The target was a YlbF family regulator: MDVIELTRELGKAIQQDDRYIAYNLAKQVNDNDEELQKQIDRFSQLRGELGSAMSAEEPDKDKIGELDKEIKDLYQKIMKNQNMVVFQGAQQALESLISNVQQIISLCANGEDPDTCQPSTGGCSGSCSTCGGCS

The starting nanobody (numbered sequentially, not by an antibody scheme) was: EVQLVESGGGVVQPGGSLRLSCAASGFLVSMRFMYWYRQAAGIERELIASIFFNDRTDYVDSVKGRFTISRDNSENTMYLQMNSLRAEDTGLYYCAAAPYPTLSDDDYYWGQGTLVTVSS

All structures and changes in binding described here were computed, not measured.

The first design carried M31S in the binder's CDR1. M31 lay against the target's Y23, Q91, L94 and E95, with a backbone hydrogen bond to Q91. The mutation seemed to hurt predicted binding, so the starting design remained the reference. The variant could not be placed reliably, but serine was probably too small and polar to cover the patch that methionine had.

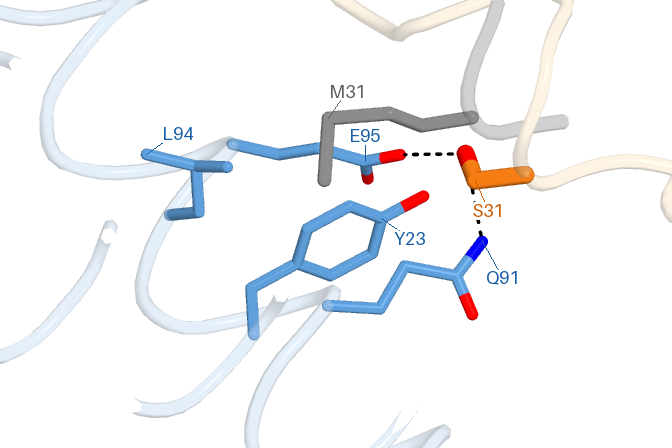
M31S beside target Y23, Q91, L94 and E95, with the old side chain gray, the new one orange and target residues blue. These views use one predicted model apiece and draw its polar contacts as dashes; the text follows the consensus of the predictions, so the two can differ.

P101N/Y108W changed CDR3, where P101 rested on target F43 and Y108 hydrogen-bonded to target R47. For this pair, predicted binding was lower, and it was dropped. No dependable complex emerged. Losing proline's rigid, nonpolar ring or tyrosine's hydroxyl could each have mattered.

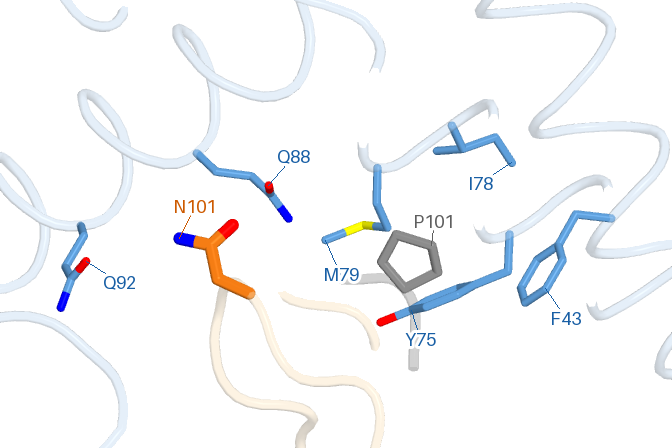
P101N laid onto the earlier design's pose, near target F43, Y75, I78 and M79.

L28T altered a CDR1 leucine that only grazed target E95. With L28T, the binder was predicted to hold the target less firmly, so leucine stayed. The variant's placement was uncertain, and such a marginal contact did not explain the loss. Leucine may have supported the loop's shape.

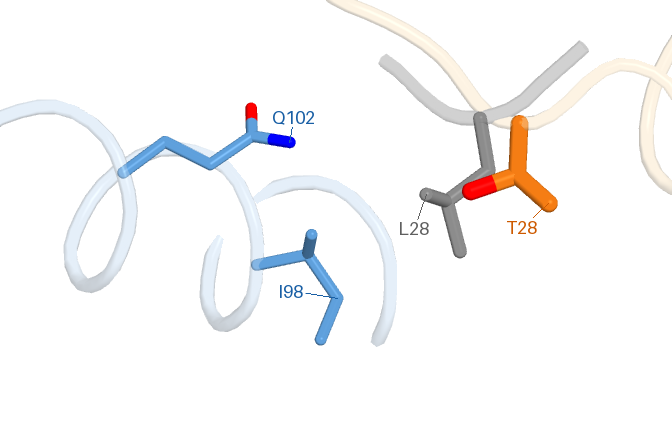
L28T with target I98 and Q102.

G26R/R56N replaced a CDR1 glycine at the fringe of target S99 and Q102, and a CDR2 arginine that packed and formed a salt bridge with target D41. The pair seemed to matter little for predicted binding and was not kept. R26 reached target Q103, while N56 hydrogen-bonded to D41. The added contact may have offset the lost salt bridge, or neither counted for much.

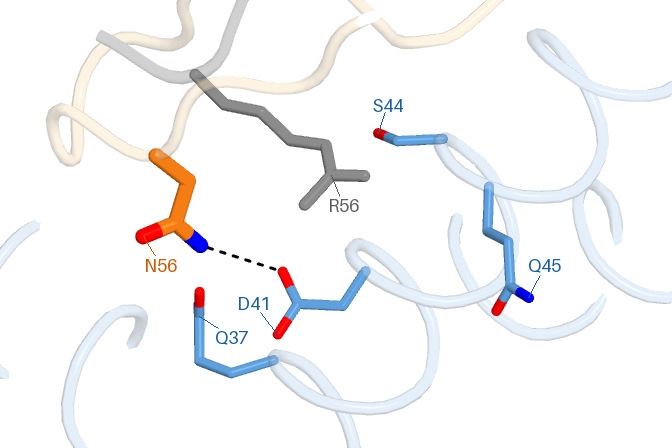
R56N among target Q37, D41, S44 and Q45.

R56Y/L103M removed the same arginine from beside target D41, along with a CDR3 leucine nestled against target F43, I71, K72 and Y75. For this design, computed binding fell below the reference, which stood. There was no trustworthy pose to inspect. Tyrosine lacks the charge to pair with aspartate, and flexible methionine may have fitted less well than branched leucine.

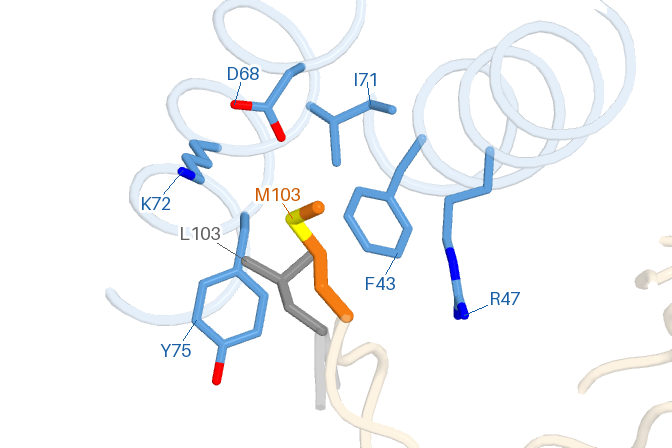
L103M near target F43, I71, K72 and Y75.

F52R/T102V changed a CDR2 phenylalanine lying on target S44 and a CDR3 threonine whose backbone hydrogen-bonded to target R47. With both mutations, the binder was predicted to hold the target far more firmly, and this became the reference.

R52 formed a salt bridge with target D41, lay along I40 and hydrogen-bonded to the side chain and backbone of Q37. V102 kept the backbone bond. Elsewhere, binder N54 met target D31, and target R47 gained a bond to the binder's L103 backbone and a salt bridge with D105. Binder R56 and D61 lost their packing against target D41 and S52, respectively. Arginine's fit to a polar, acidic patch was a plausible cause, though the mutations were not tested separately.

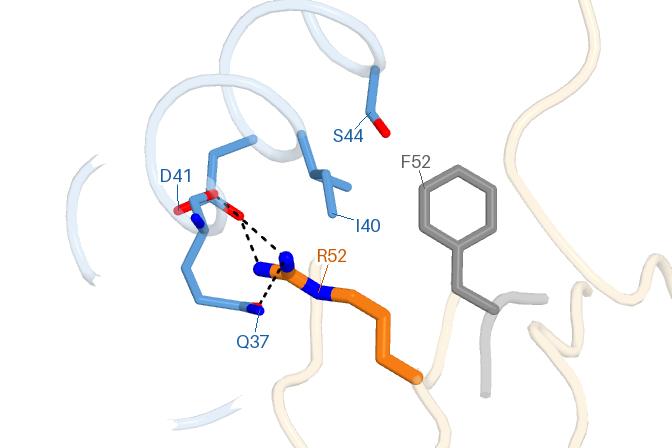
F52R with target Q37, I40, D41 and S44.

V102L enlarged the new valine, which bonded to target R47 through its backbone. It seemed to make little difference to modelled binding, and valine was retained. L102 made the same bond, while binder L103 came away from target F43. A backbone interaction could presumably tolerate either side chain.

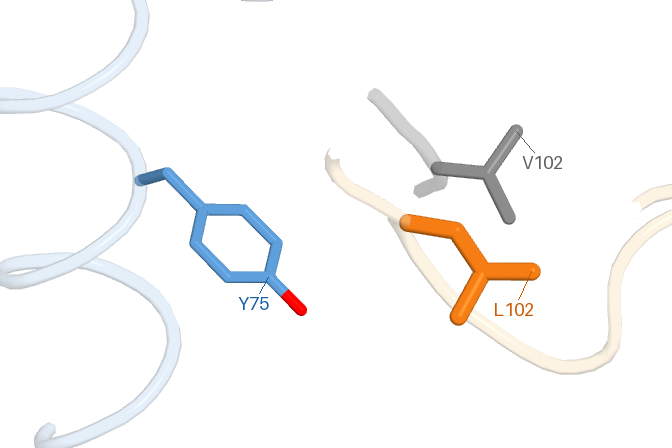
V102L beside target Y75.

F33V shrank a CDR1 residue resting against target I40. For F33V, predicted binding was about steady, leaving the reference unchanged. Valine found no lasting contact, binder F53 left target K27, and binder D105 lost its salt bridge to target R47. Those contacts were apparently dispensable in this setting.

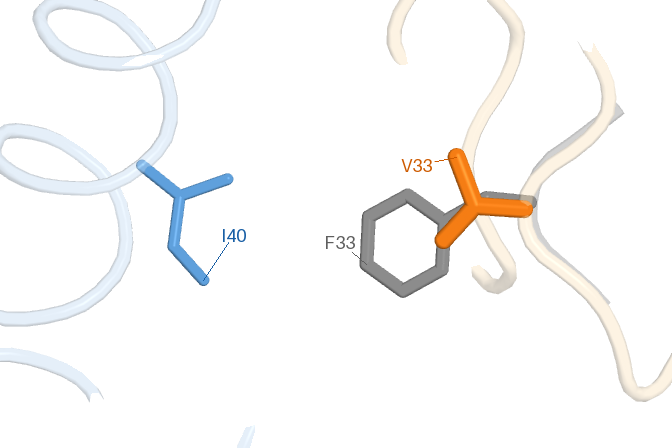
F33V beside target I40.

R52Y/P101Y replaced the arginine engaging target Q37, I40 and D41, and the proline now touching target F43 and M84. With these tyrosines, the binder was expected to hold the target far less firmly, and they were discarded. No reliable pose was found. Position 52 lost its charge, and a bulky ring at 101 may have crowded the interface or reshaped CDR3.

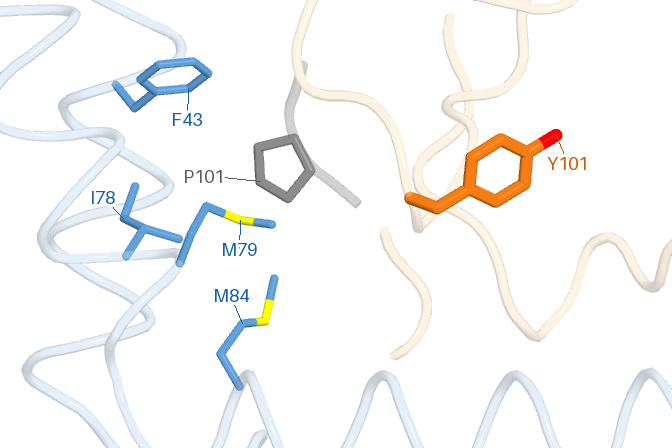
P101Y laid onto the earlier design's pose, near target F43, I78, M79 and M84.

F53Y/P99R changed a CDR2 ring lying against target K27 and F87, and a CDR3 proline with a backbone hydrogen bond to target Q91. The pair seemed to help predicted binding and became the reference. Y53 kept the ring contacts and added hydrogen bonds to target N30 and Q37. R99 lay against target Q91 and formed a salt bridge with E95, while binder F33 reached target M84. Both mutations supplied polar groups that found partners, so either could have driven the gain.

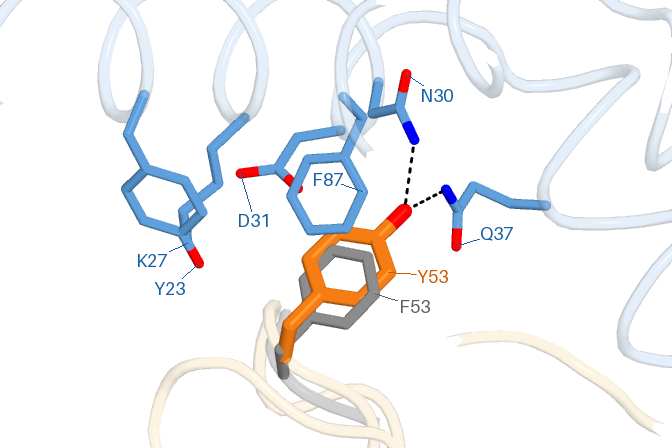
F53Y among target K27, N30, Q37 and F87.

N54Y/R99N changed a CDR2 asparagine that sat against target D31 and hydrogen-bonded to it and Q37, plus the arginine contacting target Q91 and E95. For this pair, computed binding was far lower, and neither was kept. Y54 lay against target K27, Q28 and D31 without the hydrogen bonds, and N99 only skimmed target F87 and Q91. Binder Y108 bonded to target R47, while binder F33 left target M84. The new contacts probably could not repay the lost polar pairings.

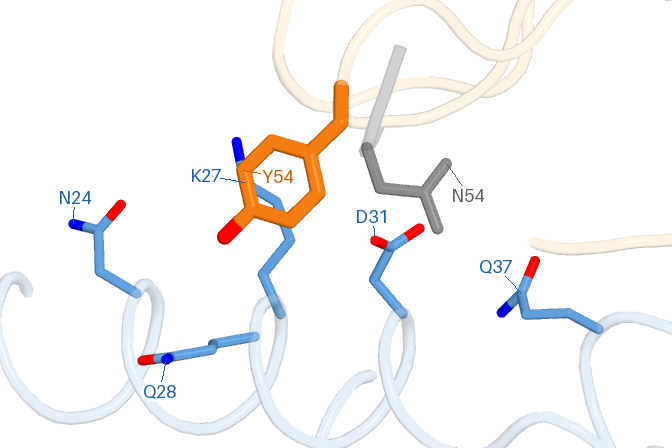
N54Y near target K27, Q28, D31 and Q37.

L103K/D105R put positive charges in CDR3. L103 had touched target F43, I71 and Y75 and bonded through its backbone to R47, which was also the salt-bridge partner of binder D105. With these mutations, the predicted hold was far weaker, and the reference stood. K103 kept only the backbone bond and the Y75 contact, while R105 sat near the like-charged R47. Repulsion and poorer hydrophobic packing were both likely costs.

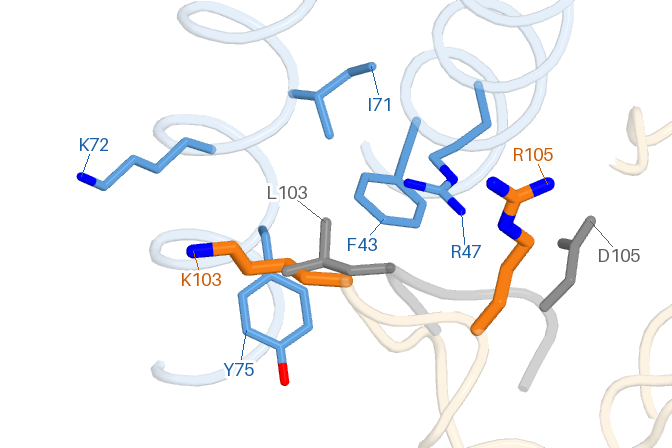
L103K/D105R with target F43, R47, I71, K72 and Y75.

R52D reversed the charge of the CDR2 residue contacting target Q37, I40 and D41. It seemed to hurt modelled binding, so arginine stayed. D52 merely brushed I40. The binder's L47, N54 and R56 found contacts with target R47, K27 and Q37, respectively, while its F33, Y53 and N54 lost packing against target M84, K27 and D31. This single mutation suggested that arginine's reach and charge mattered near the acidic D41.

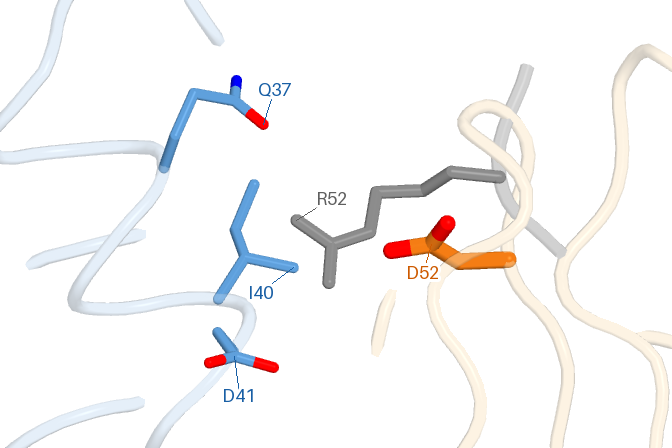
R52D with target Q37, I40 and D41.

Y53S/Y100N removed aromatic rings from CDR2 and CDR3. Y53 had touched target K27 and F87 and bonded to N30 and Q37, while Y100 covered target M79 and Q88. For this design, predicted binding was lower, and both tyrosines were retained. The smaller residues hardly reached the target, and binder F33, R99 and P101 also lost packing. Binder R52 and R56 gained contacts with target D41, apparently too little to compensate.

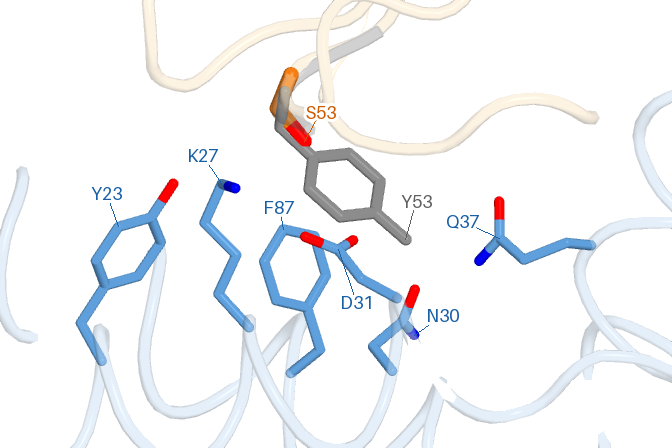
Y53S among target Y23, K27, N30, Q37 and F87.

D58N neutralized a CDR2 aspartate that had touched target S44 at the start but had no stable contact in the reference. With D58N, the binder was predicted to hold the target more firmly, and the mutation was kept. N58 settled against S44, binder R56 formed a salt bridge with target D41, and binder Y53 left target K27. Removing a negative charge near D41 may have eased repulsion and freed R56 to pair with it.

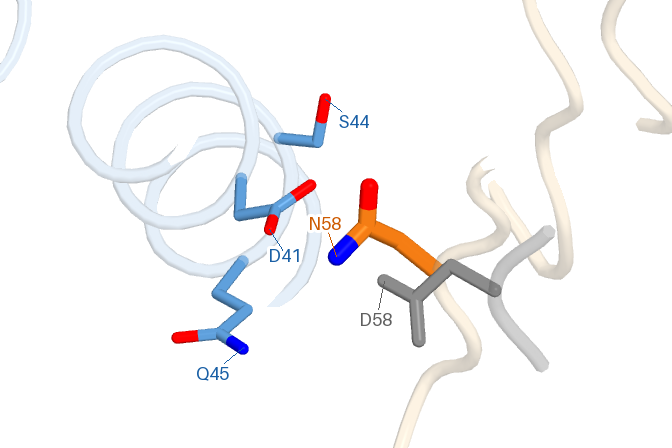
D58N near target D41, S44 and Q45.

The best design overall carried F52R/F53Y/D58N/P99R/T102V and had a confidently modelled interface, with predicted binding far better than at the start: EVQLVESGGGVVQPGGSLRLSCAASGFLVSMRFMYWYRQAAGIERELIASIRYNDRTNYVDSVKGRFTISRDNSENTMYLQMNSLRAEDTGLYYCAAARYPVLSDDDYYWGQGTLVTVSS

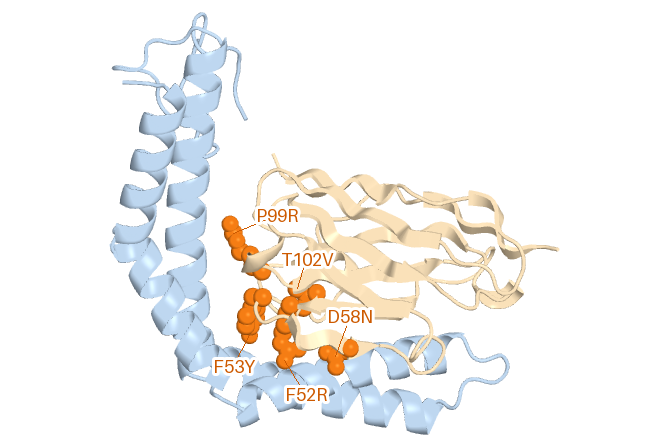
The final complex, with the target pale blue, the binder pale orange and the side chains changed from the start as orange spheres.

The predictions favored a binder that met the target's acidic and polar residues with arginines and hydrogen-bonding side chains. In CDR2, that meant R52 for target Q37 and D41, Y53 for target N30, Q37 and F87, N54 for target D31 and Q37, and a neutral N58 at target S44. Binder R56 paired with target E34 and D41, and binder R32 and R99 with target E95. Target R47 suited different partners: an acidic D105 and the binder's backbone at 102 and 103.

They also favored nonpolar or aromatic packing, with M31 at target Y23 and L94, Y100 at target M79, P101 at target F43, and L103 at target F43 and Y75. Single mutations supported the binder's L28, M31, R52 and N58, whereas the other preferences rested on paired mutations or contacts alone. Positions 33 and 102 each tolerated the nonpolar swap tried alone there. The changes to avoid, by these predictions, were an acid at 52 or 58, positive charges at 103 and 105 together, and small polar replacements for the packing residues.